Minibinder variants against an HTH rpiR-type domain-containing protein

The starting design is an 88-residue helical minibinder that lays its first helix across the target, an HTH rpiR-type domain-containing protein from Pseudomonadota, with support from its second helix. All structures and outcomes here are computed predictions, and none has been measured.

Target sequence: MSTRLVLAIQEHYEQLSPSERKLATLILDRIDDMLAYSAKEMADMAGVSKATAARLFRSLGYRDFSEVRAQAREERNRTQPFRNIPSSGETRTSARGLTVATHLQMETDSLARTFEVTRNDELVKAADGLATAPRVWLLGLGVDQGLVYYMRPLLSRIRTDVFSLGAQSGTWAEELAMPSPRDVVLLVLSQHRPAMLERAMEQLTLSRVTVMAVVDVRNAAWARRFSDNVLPCYSTGGPYGYSAMSLISMLHLLAHTTADRLGDRALQRTHLIDDISEALDPG

Starting design: SNHRRSDSEFNEEQVETVMEDLDLAYDQSLDQINFYFDNGGPDEILDMLLQEALDYFDEFEGAPEPVRELADEYKERLKERVEELKAQ

Co-folded model of the target and the binder:
Amino acid sequence: MSTRLVLAIQEHYEQLSPSERKLATLILDRIDDMLAYSAKEMADMAGVSKATAARLFRSLGYRDFSEVRAQAREERNRTQPFRNIPSSGETRTSARGLTVATHLQMETDSLARTFEVTRNDELVKAADGLATAPRVWLLGLGVDQGLVYYMRPLLSRIRTDVFSLGAQSGTWAEELAMPSPRDVVLLVLSQHRPAMLERAMEQLTLSRVTVMAVVDVRNAAWARRFSDNVLPCYSTGGPYGYSAMSLISMLHLLAHTTADRLGDRALQRTHLIDDISEALDPG
Amino acid sequence: SNHRRSDSEFNEEQVETVMEDLDLAYDQSLDQINFYFDNGGPDEILDMLLQEALDYFDEFEGAPEPVRELADEYKERLKERVEELKAQ
Repeated sequence: MSTRLVLAIQEHYEQLSPSERKLATLILDRIDDMLAYSAKEMADMAGVSKATAARLFRSLGYRDFSEVRAQAREERNRTQPFRNIPSSGETRTSARGLTVATHLQMETDSLARTFEVTRNDELVKAADGLATAPRVWLLGLGVDQGLVYYMRPLLSRIRTDVFSLGAQSGTWAEELAMPSPRDVVLLVLSQHRPAMLERAMEQLTLSRVTVMAVVDVRNAAWARRFSDNVLPCYSTGGPYGYSAMSLISMLHLLAHTTADRLGDRALQRTHLIDDISEALDPG
Repeated sequence: SNHRRSDSEFNEEQVETVMEDLDLAYDQSLDQINFYFDNGGPDEILDMLLQEALDYFDEFEGAPEPVRELADEYKERLKERVEELKAQ
């Protein structure tokens, strides 16, 4: 529970406008799960403008909703049962790495923030494209090839014609000529952006291929140059690199949503594959 | 390479969407810096996390004024935050 936010609302309530009070009341009613919503979603639910939401948070002493969220996460993190790092200052100069509890906290926070900012209409639109396109092409370069290997079986269990772009082919020119205008390319892009990727995306744009993207938040603006359908994911950051866990989770959700869109066809194919798997490895 | 668009290539909807993308990137950067500090990270690592964020926002140097101004504001906020944390 976000105790400081509740106290701030209580202290300022009588100075808030009627519209600000509507949002403040909604926040109090949803205090236990407010991290699951964006500032825009909260404003919409309360029937107030984004400007009203901004004024409320400033009236409460915050620069914006991001600061409110940061405080709420900090308060929640203090109550985590696996937290075993001393308060700041005591180990600051001696700390060298992550503990298991710290890792869990970072990954959990990244997952939560990813799905707090996920727009349902973008998810459903991406799933519809993956369900209805004649062919689906998965594109991930360098380290993101691992995410393609993760995603391809998930989609292949629910539909035919799922391919990897660039896997084991002769040249990129031959690979980028394969998708047609009615196909969908699903781009998976973590934090590292290989130099060739921009040129590849330019070629896909010239071919009028529809691109959907599951990307780290720092690549979302870049990805929108090539796609009207971008799903940003928070990556676990830190001094020792990043984790693709949020991207993997988004890919799994996208595959599930695609299966829902396919309906009985996905179920029938899954049963077929399960039967084949049993025949190949009984037990 | 750099994400750059001339002012004539941006429409109002694209500017608004990119501004939201900057908000997400700022939120991620700030959360990572705060979280690492709260878990005992040394100053060198805070500087590394800060520099990664600054490099990202520098990609918008040639963007239309609202986007460029927001990126510059977020860079300054993150610098201020790291200075605050180091002074503790």

Along that first helix, binder Asp21 forms a salt bridge with target Arg224, binder Leu24 rests against target Val117, Val217 and Pro232, and binder Gln28 and Gln32 hydrogen-bond to the backbone of target Ser235. Every mutation is in the binder. Each variant is built on, and compared with, the working design, meaning the best so far.

1. What happens when p.Arg4Tyr and p.Glu20Phe replace two charged residues, in the opening loop and first helix respectively, that have no lasting target contact? The variant ranks far better and becomes the working design. Phe20 settles against target Ala36 and Tyr37, and binder Asp23 gains a salt bridge with target Arg69, while Tyr4 finds no steady partner. Burying the Phe20 ring against nonpolar surface is a plausible cause, though the mutations are not tested separately.

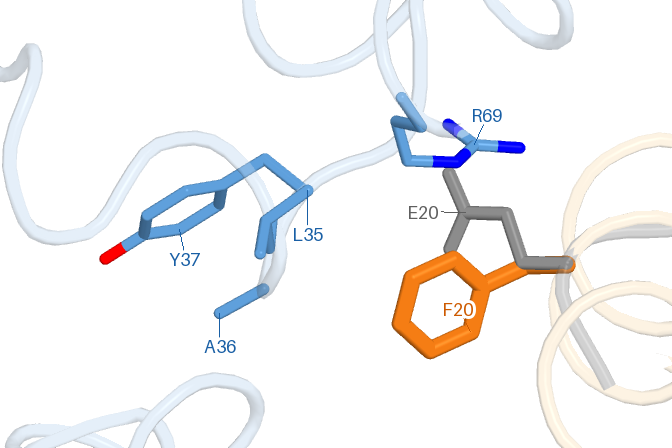
p.Glu20Phe near target Leu35, Ala36, Tyr37 and Arg69, with the old binder laid onto the new pose, the old side chain gray, the new one orange and target residues blue. Here and below, any dashes link polar atoms that lie close in one sampled model; the text goes by what most predictions agree on, which may be fewer bonds.

2. How does the first helix take p.Asp31Leu with p.Asn39Gly? Asp31 forms salt bridges with target Arg83 and Arg113 but sits near the like-charged target Asp109, and Asn39 touches target Thr102. The result is expected to be a stronger binder, and both mutations are kept. Leu31 lies against target Asp109 and Arg113, while Gly39 only grazes target Thr102. Relief of charge repulsion may outweigh the lost salt bridges, but the glycine could also contribute.

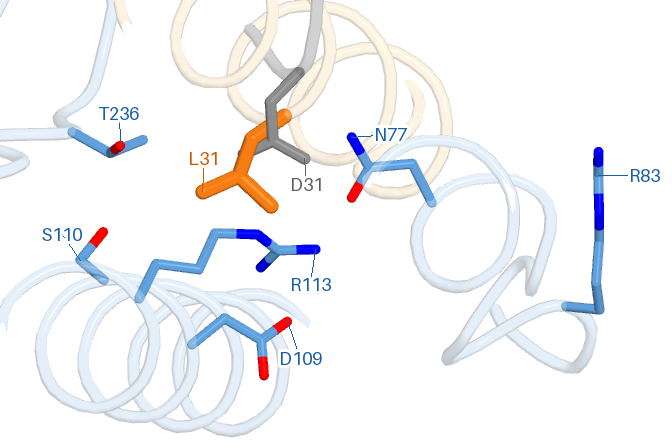
p.Asp31Leu among target Arg83, Asp109, Ser110 and Arg113.

3. What does p.Asp7Tyr do in the opening loop, where the aspartate has no steady target partner? It is expected to enhance affinity and is carried forward. Tyr7 lies against target Ala221 and Arg225 and hydrogen-bonds to the backbone of target Trp222. Binder Tyr4 now hydrogen-bonds to that tryptophan, and the backbone of binder Arg5 to target Arg225. The new ring probably anchors the loop so that its neighbours can engage.

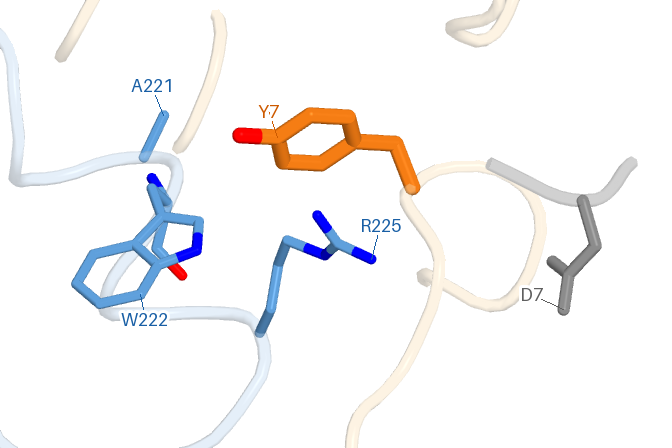
p.Asp7Tyr beside target Ala221, Trp222 and Arg225, with the old binder laid onto the new pose.

4. Does p.Gly41Ala matter in the loop after the first helix, where the glycine makes no lasting target contact? The variant ranks about the same, so the working design stands. Ala41 merely brushes target Arg96 and Gly97, probably burying too little surface to count.

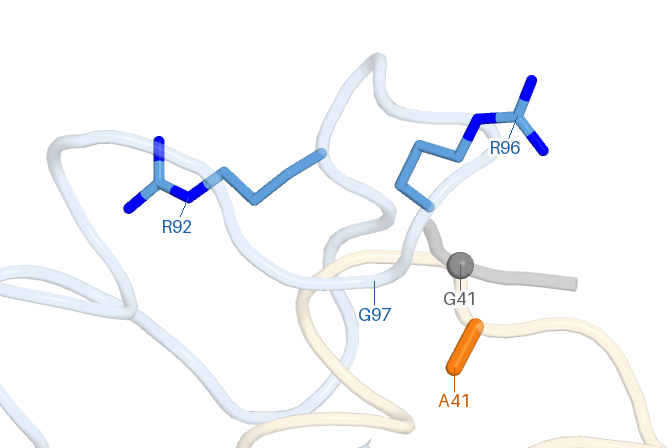
p.Gly41Ala near target Arg92, Arg96 and Gly97.

5. What follows from p.Met48Gln and p.Tyr56Glu in the second helix, where Met48 touches target Pro239 and Tyr56 leans on target Arg218? Predicted affinity is about level, and neither is kept. Gln48 loses its hold on the target, while Glu56 forms a salt bridge with target Arg218 and a hydrogen bond with target His192. Binder Ser29 loses its hydrogen bond to that arginine. Gains and losses may cancel.

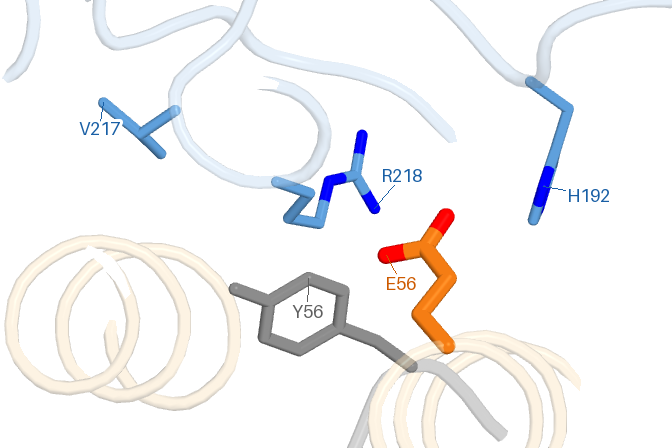
p.Tyr56Glu with target His192, Val217 and Arg218.

6. How does p.His3Tyr fare in the opening loop, where the histidine only skims target Thr205 and Arg225? By the model, the variant is about as likely to bind, and His3 stays. Tyr3 fits against target Glu202, Thr205 and Phe226, but other contacts shift, and binder Phe20 leaves target Val117. Extra contact at this edge seems to bring no net benefit.

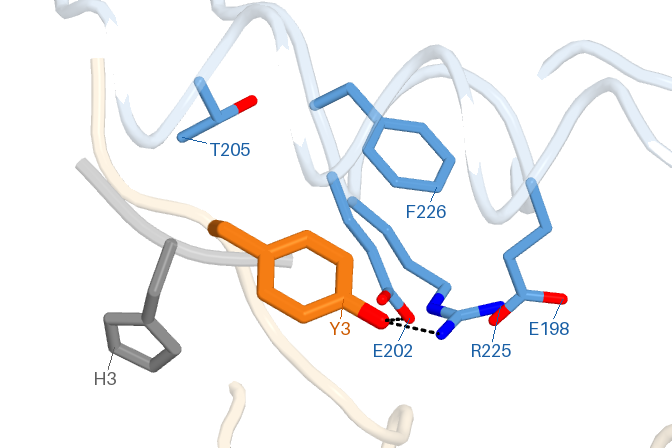
p.His3Tyr near target Glu202, Thr205, Arg225 and Phe226.

7. What comes of p.Phe35Val, late in the first helix, where the ring lies against target Gln105, Met106 and Asp109? The ranking hardly moves, and the working design is unchanged. Val35 still reaches target Gln105 and Met106, and binder Tyr36 picks up target Leu98 and Met106, perhaps compensating for the smaller side chain.

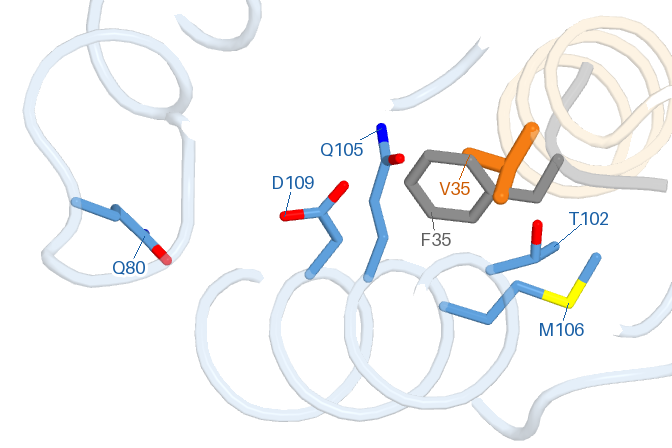
p.Phe35Val facing target Gln105, Met106 and Asp109.

8. What about p.Asp43Leu in the second helix and p.Leu85Thr in the third, where neither original residue holds a target contact? Expected affinity stays much the same, and both are set aside. Leu43 makes only glancing contact with target Arg92, and Thr85 has no steady partner, suggesting that both positions are peripheral.

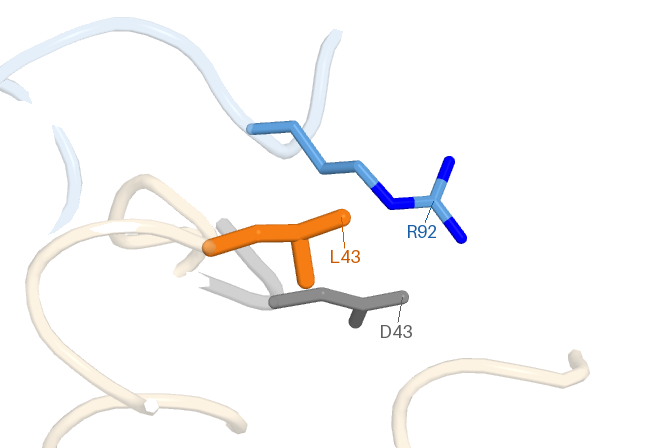
p.Asp43Leu near target Arg92.

9. How does p.Phe35Leu compare with the ring that meets target Gln105, Met106 and Asp109? It ranks about level, so Phe35 remains. Like valine, leucine keeps target Gln105 and Met106 and gives up target Asp109. The two variants suggest that a smaller nonpolar side chain suffices here.

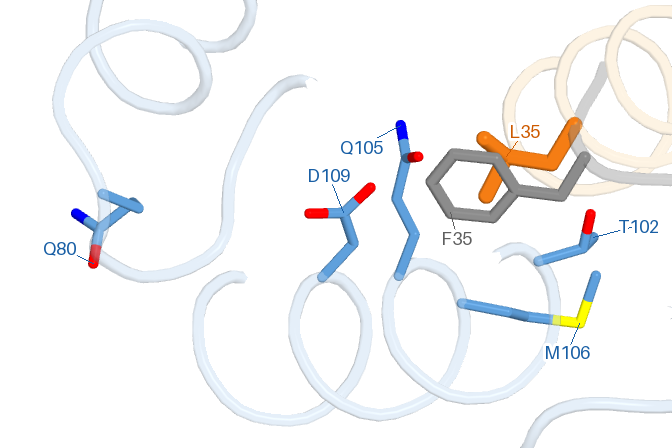
p.Phe35Leu facing target Gln105, Met106 and Asp109.

10. What do p.Gln32Asn and p.Gly39Arg do to the first helix? Gln32 hydrogen-bonds to target Arg218 and the backbone of target Ser235, while Gly39 grazes target Ser94, Leu98 and Thr102. The variant is expected to bind about equally well and is not adopted. Asn32 bonds instead to the backbone of target Gly237, and Arg39 touches the target only lightly. The shorter amide may simply trade one backbone partner for another.

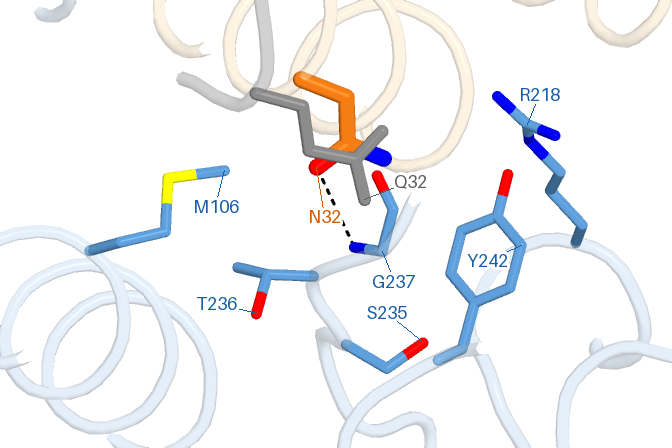
p.Gln32Asn with target Arg218, Ser235 and Gly237.

11. What is the effect of p.Glu12Asp, early in the first helix, where the glutamate forms a salt bridge with target Lys50? Predicted affinity is essentially unchanged, and Glu12 stays. The shorter Asp12 has no steady target contact. The bridge is probably worth little, as is common for charge pairs exposed to water.

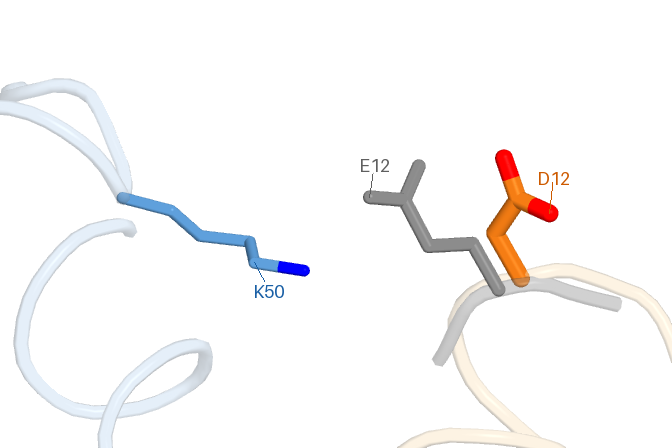
p.Glu12Asp near target Lys50.

12. How does the middle of the first helix respond to p.Gln28Glu? The glutamine lies against target Val217 and Tyr234 and hydrogen-bonds to target Asp216 and the backbone of target Ser235. The variant ranks about the same and is not kept. Glu28 retains the packing and backbone bond and gains a salt bridge with target Arg218, but repulsion from target Asp216 may offset that gain.

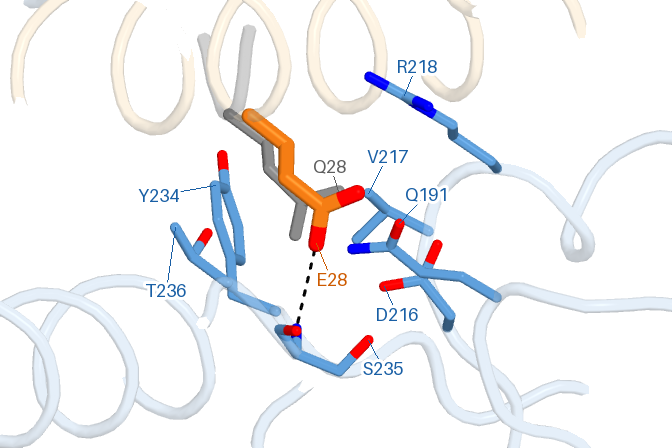
p.Gln28Glu among target Asp216, Val217, Arg218, Tyr234 and Ser235.

13. Does p.Asn2Ser matter at the binder's tip, where the asparagine rests on target Arg208? By the model, binding is about as likely as before, and Asn2 stays. Ser2 has no lasting target contact, so the original one probably contributes little.

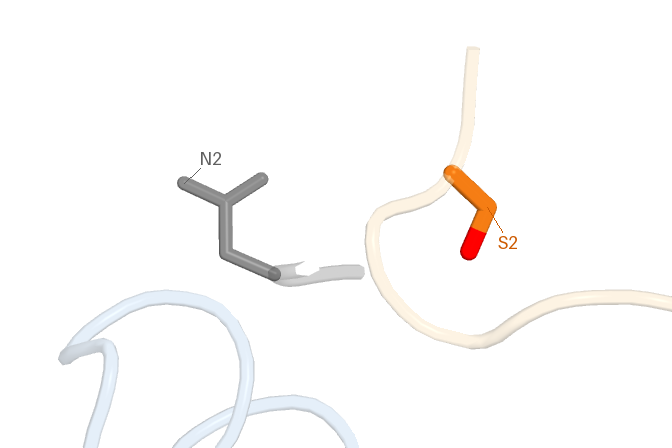
p.Asn2Ser, with the old binder laid onto the new pose and no target residue close enough to draw.

14. What happens with p.Phe20Tyr in the first helix and p.Glu59Arg in the second? Phe20 nestles among target Leu35, Ala36, Arg69 and Val117, and Glu59 forms a salt bridge with target Arg193. The variant is expected to be a far weaker binder, and the working design stands. Its placement on the target is too uncertain for contacts to explain the result. A hydroxyl may be costly to bury in a largely nonpolar site, and Arg59 may repel target Arg193. Either or both could be responsible.

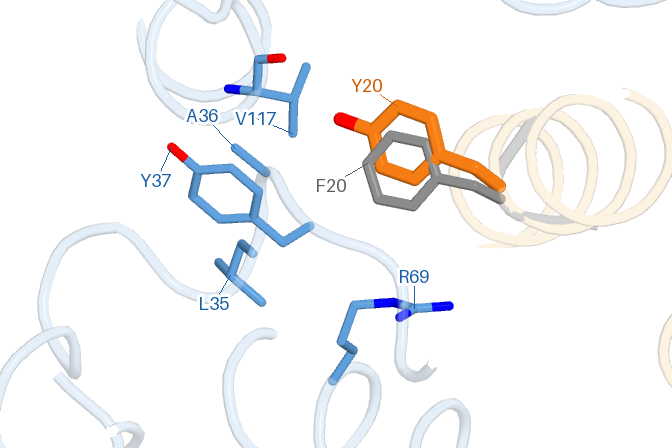
p.Phe20Tyr near target Leu35, Ala36, Tyr37, Arg69 and Val117, with the variant laid onto the earlier design's pose.

The best design overall is variant 3, carrying p.Arg4Tyr, p.Asp7Tyr, p.Glu20Phe, p.Asp31Leu and p.Asn39Gly. It ranks far better than the starting design, and its interface is predicted with confidence.

Final design: SNHYRSYSEFNEEQVETVMFDLDLAYDQSLLQINFYFDGGGPDEILDMLLQEALDYFDEFEGAPEPVRELADEYKERLKERVEELKAQ

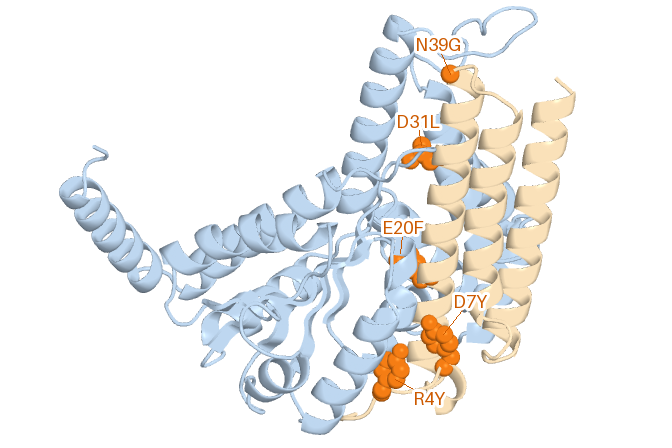
The final complex, with the target pale blue, the binder pale orange and side chains that differ from the start as orange spheres.

Against this target, the predictions favor a first helix that combines nonpolar packing with matched polar groups. Binder Phe20 covers the patch around target Leu35, Ala36 and Val117, and binder Leu31 offers an uncharged side chain to target Asp109, though each arrives with a second mutation. In the opening loop, they favor tyrosine at binder position 7, the only gain traced to a single mutation, with binder Tyr4 alongside it against target Arg225.

Binder Leu24 supplies further nonpolar packing, and binder Asp21, Asp23 and Asp27 pair with target arginines, although no variant tests these positions. Binder positions 28 and 32 accept the polar alternatives tried, which still reach the target backbone, and position 35 accepts phenylalanine, leucine or valine. Contacts added or removed at the edges, as at binder positions 2, 3, 12, 41 and 43, make little difference. What the predictions disfavor is a hydroxyl on the ring at binder position 20 combined with a positive charge at position 59, so the safer choice keeps the former nonpolar and the latter acidic.